Replacements in a nanobody directed at a TumE family protein

The surface covered by this nanobody lay mostly near the target's N-terminus, along a short helix and the loop and strand that follow it, with a neighbouring patch from near the C-terminus. It offered a mix of nonpolar side chains, acidic groups and exposed backbone. The target was a toxin-antitoxin system TumE family protein from Bacillaceae. Every structure here, and every gain, loss or tie, was estimated by computation rather than measured.

Target sequence: MIQNATNFTVIQLEFGDVILDIRDGDGSGRTSTGLTQRKLIKLIDGSYIRIREHLSKSSEIDLYFYDWFGPDGKELLKFHSENHDEDKRYQTKTEPFHIHIPEELRLSSMTRLPNYNHRDLYGILEFVRLHLTLIQIYR

Starting nanobody: QVQLQESGGGLVQAGGSLRLSCAASGNISSDRNSGWYRQAPGKEREFVAGISPRRTNYADSVKGRFTISRDNAKNTVYLQMNSLKPEDTAVYYCAAYDKPKRQAYWGQGTQVTVSS

Here is the predicted structure of the unmutated complex.
């Protein structure tokens, strides 16, 4: 699947019901370069998503890391596309697309889960929006 | 086929007010997300205000001074800008996102100039 670099202006518009702000830089002290996009998406519940997209020369995503953290900085979910071709212990059925679950929330000894449906930022944010919407309704 | 038309820009003195309008035409969902962005010369386009069916959201620099609203019967989104400052000078663009089509639409922009 070929994915173009994320248009963060459109992301902010599309998900304006849950996004407070999108800032350049992913909180590591590094900001975007010509072939790497680094953004921080602040969400209405105080949680945030740290974004890194490594781009080809044609502005297609070669590799991404979308890490979702709670307001306290604890990891919630990480959506990655890095490849683990050489080590089957870290492979999932959906390689290179996988989900990292924090150690305290794991249901098994595996550190990664397959990612069938949340393989781009739009799909991930649809999932996040549904979660945030349900929390606000039932708070 | 979907078009956004901005109006209401102009020249105003600091402390003054303007109301921008963005009328939508064509086949676009009434539950769309809409927003206002602005771009000053030599700067990147930045978010100003957004409105969805459930909430509004504002950039920190305009909170308490600007109000976004929508009239669904007229397919129009408004930006009421009060207590204007020279740093609010920019071309203001309205935008809308049509969720079924997964398509963003942009207006042509309207100039707002705030003199000191």
């Amino acid at each position: 699947m070929i994915q173009n670099a994320t248009n963060f202006t459109v992301i902010q518009l599309e998900f304006g019901d849950v996004i407070l702000d999108i800032r350049d830089g992913d909180g590591s002290g590094r900001t975007s370069t010509g072939l790497t996009q680094r953004k921080l998406i602040k969400l209405i519940d105080g949680s945030y998503i740290r974004i890194r997209e490594h781009l080809s020369k044609s502005s297609e995503i070669d590799l991404y890391f979308y890490d979702w953290f709670g307001p306290d900085g604890k990891e919630l979910l990480k959506f990655h596309s890095e490849n683990h071709d050489e080590d089957k212990r870290y492979q999932t059925k959906t390689e290179p697309f996988h989900i990292h679950i924090p150690e305290e929330l794991r249901l098994s000894s595996m550190t990664r889960l397959p990612n069938y449906n949340h393989r781009d930022l739009y799909g991930i944010l649809e999932f996040v929006r549904l979660h945030l919407t349900l929390i606000q309704i039932y708070r | 086929q979907v078009q956004l038309q901005e109006s209401g820009g102009g020249l105003v003195q600091a402390g003054g007010s303007l109301r921008l309008s963005c009328a939508a035409s064509g086949n676009i969902s009434s539950d769309r997300n809409s927003g206002w962005y602005r771009q000053a010369p030599g700067k990147e386009r930045e978010f100003v205000a957004g409105i969805s069916p459930r909430r509004t959201n504002y950039a920190d620099s305009v909170k308490g001074r600007f109000t976004i609203s929508r009239d669904n019967a007229k397919n129009t989104v408004y930006l009421q800008m009060n207590s204007l400052k020279p740093e609010d000078t920019a071309v203001y663009y309205c935008a809308a996102y049509d969720k079924p089509k997964r398509q963003a639409y942009w207006g042509q922009g309207t100039q707002v100039t705030v003199s000191s």

Residues were numbered sequentially along each chain, not by an antibody scheme. Each candidate carried a single replacement in the working design, the best nanobody up to that point.

For the N57D candidate, we expected binding to be weaker than the working design's. In CDR2, N57 had hydrogen-bonded to the backbone of target I19 and L20 and rested against L20, whereas the aspartate hardly reached either. Asparagine can donate a hydrogen bond and aspartate normally cannot, which probably mattered beside this backbone.

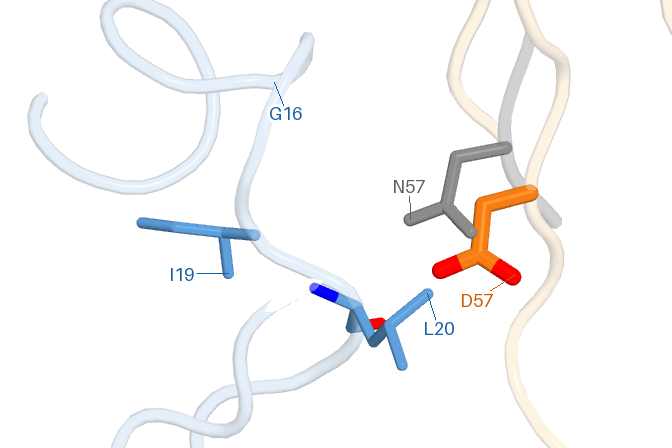
N57D near target G16, I19 and L20, with the old side chain in gray, the new one in orange and target residues in blue. Dashes in these pictures mark polar contacts in a single prediction; the text follows the consensus of the predictions, so the two can differ.

The N33I candidate was predicted to bind far less tightly than the working design. N33, in CDR1, had hydrogen-bonded to the backbone of target L13 and E14, at the end of the helix. With isoleucine, no reliable binding arrangement emerged. A purely nonpolar side chain would presumably have left those backbone groups without a partner.

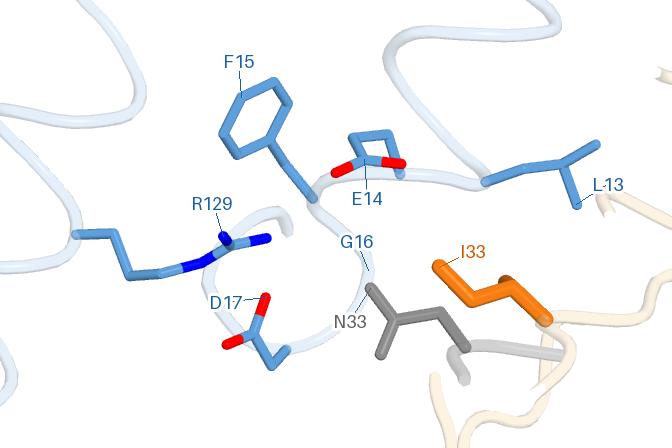
N33I near target L13 to D17 and R129.

Logged against the working design, Y97K was predicted to be worse. In CDR3, Y97 had lain against target V10, L13 and E14 and hydrogen-bonded to E14. Lysine kept the same neighbours and made a salt bridge with E14, while binder N33 gained contact with L13. The contacts did not explain the decline, though holding a charge partly out of water may have cost more than the bridge returned.

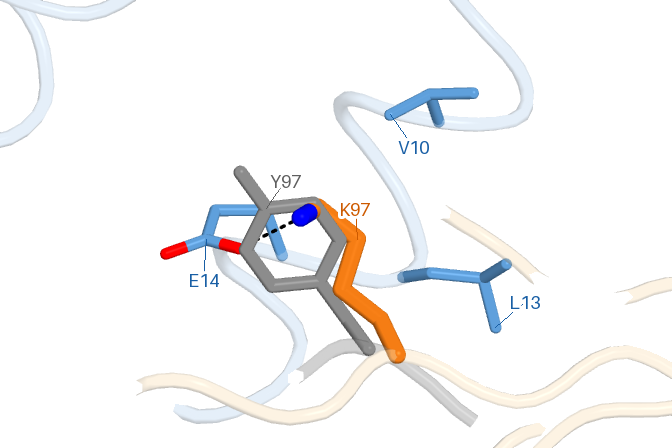
Y97K near target V10, L13 and E14.

For G35F, we expected much weaker binding than the working design's. G35, in CDR1, had only grazed target L13, and the phenylalanine candidate could not be placed on the target with confidence. There was probably no room for a ring where glycine had no side chain at all.

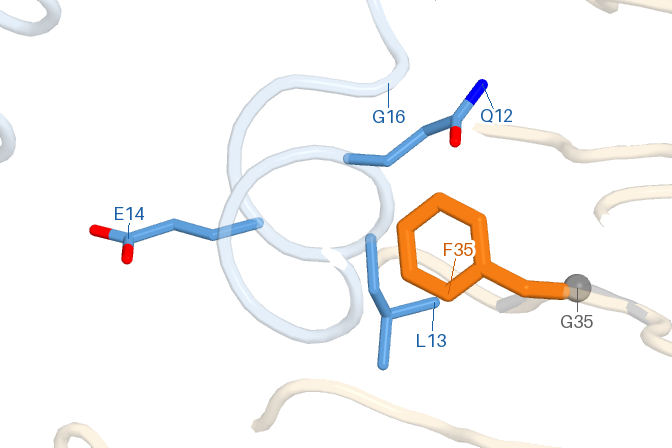
G35F laid onto the earlier design's pose, near target Q12, L13, E14 and G16.

The R54Y candidate was modelled as binding less tightly than the working design. R54, in CDR2, had brushed target T133, Q136 and I137. Tyrosine found no lasting contact, although binder R55 gained a hydrogen bond to the backbone of target D17. These marginal contacts offered little explanation.

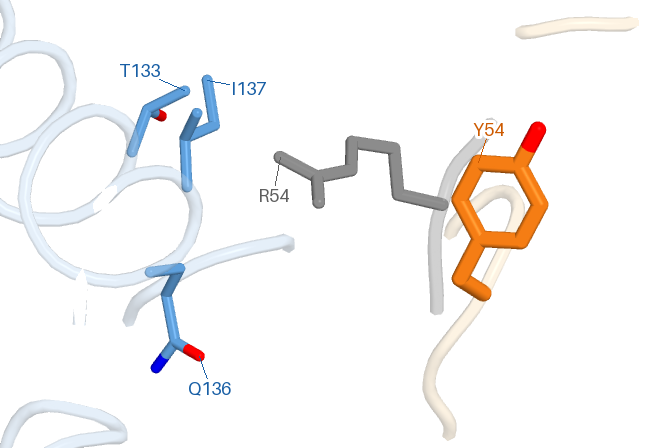
R54Y near target T133, Q136 and I137.

Set against the working design, N33K was predicted to be about equivalent, and it was not kept. Lysine retained the hydrogen bond to the target's E14 backbone and added a salt bridge to E14, but gave up the L13 bond and came near the like-charged target R129. Elsewhere, binder R102 gained a bridge to target D120 and N57 lost its bond to L20, among other shifts. Unlike isoleucine, lysine could still donate hydrogen bonds, which may be why it was tolerated.

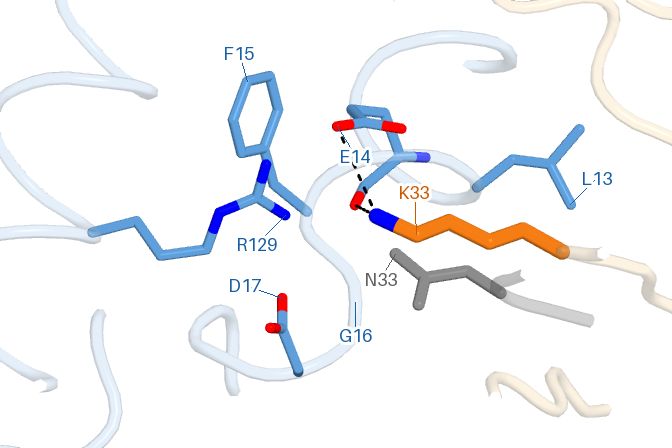
N33K near target L13 to D17 and R129.

For S52R, binding was expected to be far weaker than the working design's. S52, in CDR2, had sat against target D17. An acidic neighbour might seem to invite arginine, yet no dependable model of the complex resulted. The long, charged side chain may not have fitted so close to the target's loop.

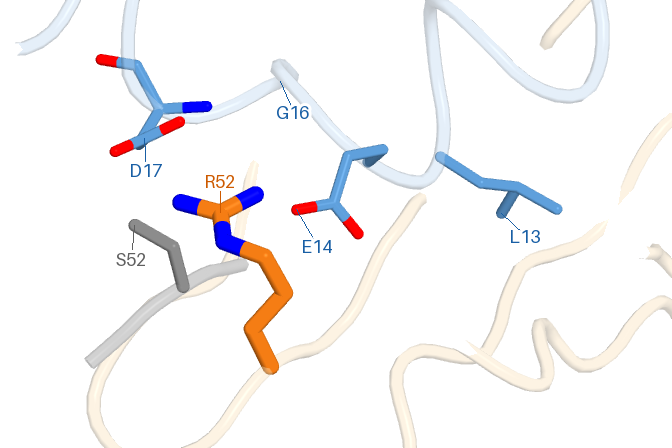
S52R near target L13, E14, G16 and D17.

The Y97N candidate was predicted to bind more tightly, and it became the working design. Asparagine preserved the hydrogen bond to target E14 and the contact with L13, but no longer leaned on V10. Binder N33 took up contact with L13 as A95 lost it, and R102 gained a salt bridge to target D120 and contact with Y122. A short, neutral side chain seemed to satisfy E14 while letting CDR3 settle more favorably than tyrosine or lysine had.

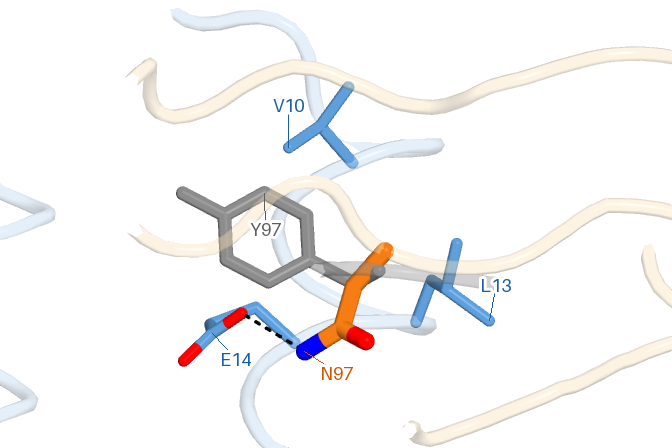
Y97N near target V10, L13 and E14.

Logged against this new working design, R54Y was predicted to be worse. Arginine had scarcely met target T133, and tyrosine scarcely met D17. This time binder R55 lost its hydrogen bonds to the backbone of target G16 and I19. Since R55 had gained a bond in the earlier R54Y candidate, no common contact accounted for both declines. Losing a positive charge near an acidic surface was one possibility.

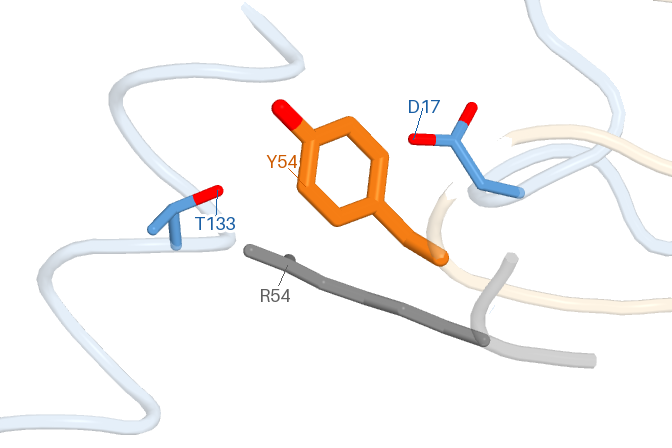
R54Y near target D17 and T133.

For A104L, we expected binding to be stronger than the working design's, and the replacement was carried forward alongside Y97N. In CDR3, alanine had been almost out of reach of target V10 and L13, while leucine nestled against T9, V10 and L13. Covering this largely nonpolar face of the helix apparently outweighed the loss of binder N97's contact with L13 and of R102's salt bridge to target E126.

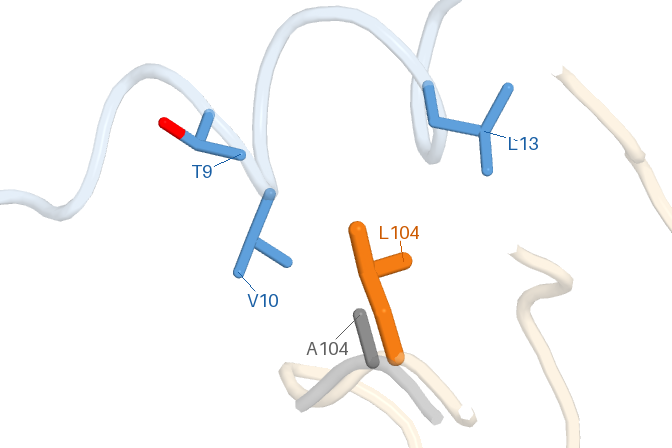
A104L near target T9, V10 and L13.

The A95W candidate was predicted to bind far less tightly than the working design. A95, at the base of CDR3, had made only faint contact with target L13, and tryptophan left no credible bound arrangement. As at position 35, light contact probably did not mean there was space for a large ring.

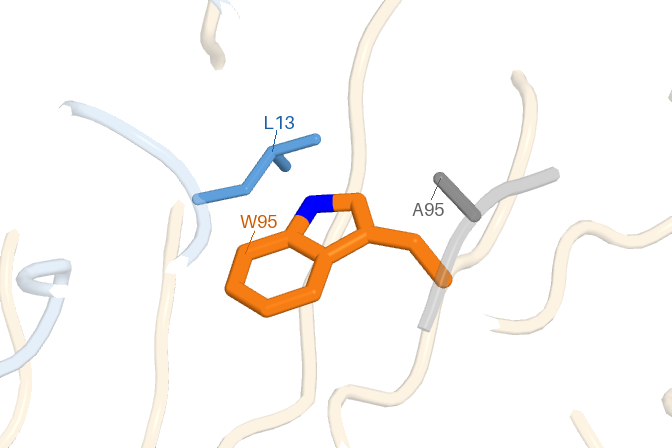
A95W near target L13.

Set against the working design, the reversal N97Y was computed to be worse. Tyrosine lay against target V10 and L13 but lacked asparagine's hydrogen bond to E14, which instead paired with binder N33 and K99. Binder N33, Y37 and R55 lost their bonds to the backbone of target E14, T9 and G16, respectively. The ring seemed to displace the surrounding interface, supporting the preference for a compact residue here.

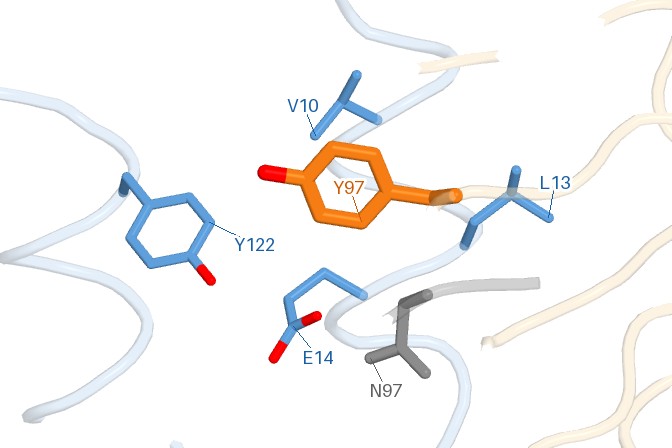
N97Y near target V10, L13, E14 and Y122.

For S52L, we expected binding on par with the working design's, so serine stayed. By now serine only skimmed target D17. Leucine pressed against G16 and D17, and binder N57 gained a hydrogen bond to the G16 backbone. The position thus accepted moderate, uncharged bulk where it had not accepted arginine, but this polar loop perhaps offered leucine little reward.

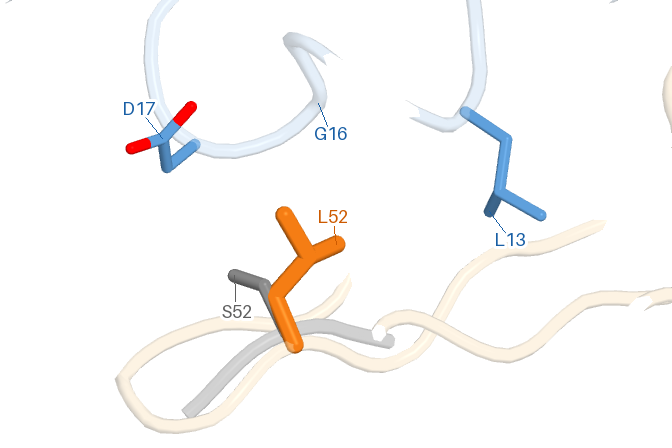
S52L near target L13, G16 and D17.

The N33D candidate was modelled as binding much less tightly than the working design. Aspartate still touched target L13 but lost the hydrogen bonds to the L13 and E14 backbone. Binder R55 also lost its backbone bonds to target G16 and I19, bridging to D17 and approaching R129 instead. A helix end presents carbonyl oxygens, so the results for asparagine, lysine, isoleucine and aspartate together suggested that position 33 needed a hydrogen-bond donor.

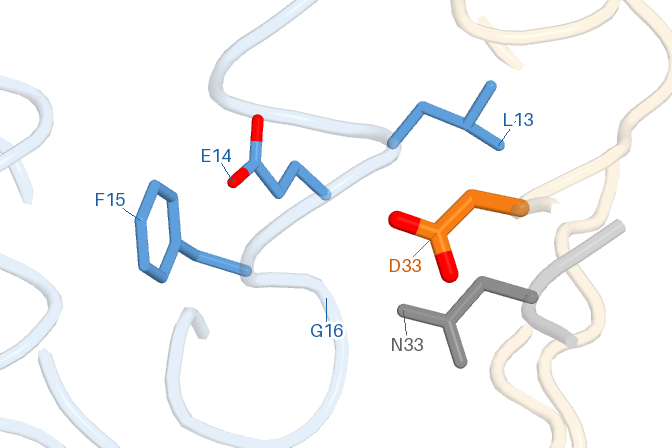
N33D near target L13 to G16.

Logged against the working design, S34P was predicted to be equivalent, and it was set aside. Both serine and proline at this CDR1 position lay at the fringe of target L13. Binder K99 gained a salt bridge to target E126 while N97 lost its hydrogen bond to E14, changes that may have offset each other.

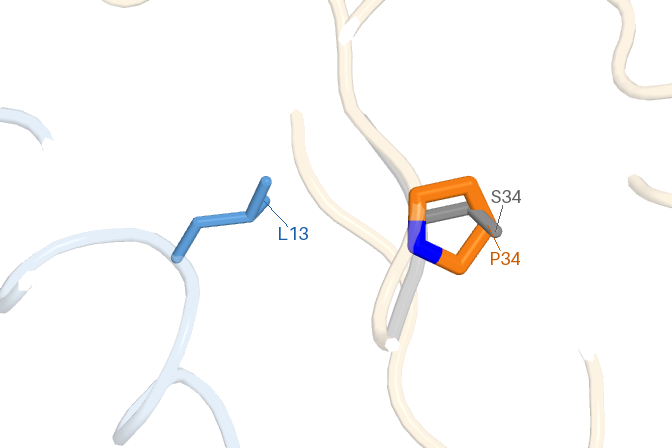
S34P near target L13.

For L104R, binding was expected to be far weaker than the working design's. Arginine stayed against target V10 and L13 and formed a salt bridge with E14, but left T9. Binder R102 lost its hold on target D120 and Y122, and new contacts from N33, Y37 and A95 did not compensate. The charge probably suited this nonpolar face poorly and pulled CDR3 out of place.

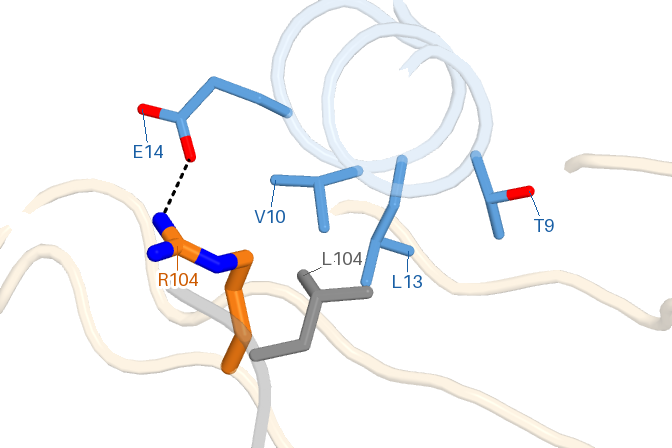
L104R near target T9, V10, L13 and E14.

The R102D candidate was predicted to bind far less tightly than the working design. In CDR3, arginine had formed a salt bridge with target D120 and rested on Y122. Aspartate kept the Y122 contact and hydrogen-bonded to it, but the bridge disappeared, as did binder L104's contact with target T9. Placing a negative charge near D120 and E126 likely turned attraction into repulsion.

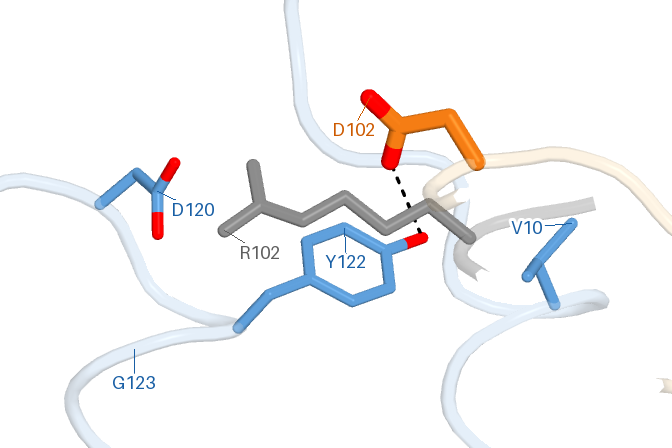
R102D near target V10, D120, Y122 and G123.

Set against the working design, A96F was computed to be about the same, and it was not adopted. At this CDR3 position, alanine and phenylalanine alike made only glancing contact with target L13. The side chain probably pointed away from the interface, which would explain why a ring was tolerated here but not at position 95.

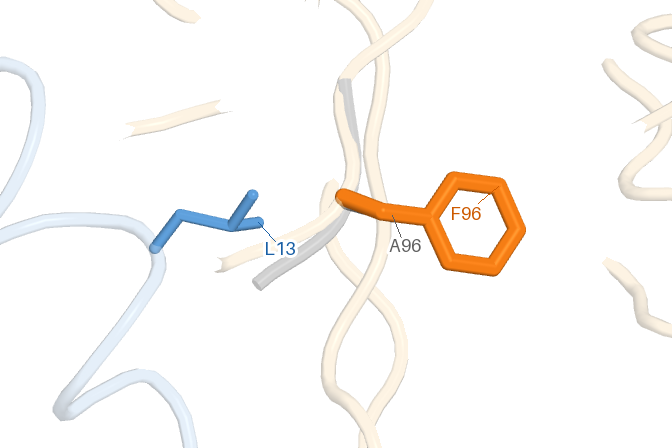
A96F near target L13.

The best design overall carried Y97N and A104L. It was predicted to bind far better than the starting nanobody, with moderate confidence in the modelled interface.

Final nanobody: QVQLQESGGGLVQAGGSLRLSCAASGNISSDRNSGWYRQAPGKEREFVAGISPRRTNYADSVKGRFTISRDNAKNTVYLQMNSLKPEDTAVYYCAANDKPKRQLYWGQGTQVTVSS

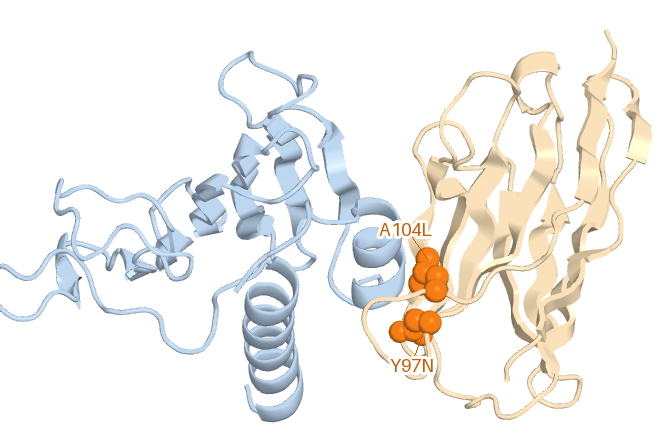
The whole final complex, with the target in pale blue, the binder in pale orange and the side chains that differ from the start as orange spheres.

Taken together, the predictions favored a binder that covered the target's helix with nonpolar side chains and met its exposed backbone with hydrogen-bond donors. Binder L104 covered target T9, V10 and L13, flanked by the untested framework residues Y37 and W106 on T9 and F47 on Q12. Position 33 favored a donor for the helix end, position 97 a compact neutral amide for target E14, and position 102 a positive charge for D120. Along the target's loop and strand, binder R55 bonded to the backbone, and asparagine was preferred to aspartate at 57.

The predictions argued against large rings at binder positions 35 and 95, tyrosine at 54 and 97, isoleucine at 33, and aspartate at 33, 57 and 102. They also disfavored arginine at 52 and 104 and lysine at 97: an acidic target residue nearby was not enough to make a positive charge pay.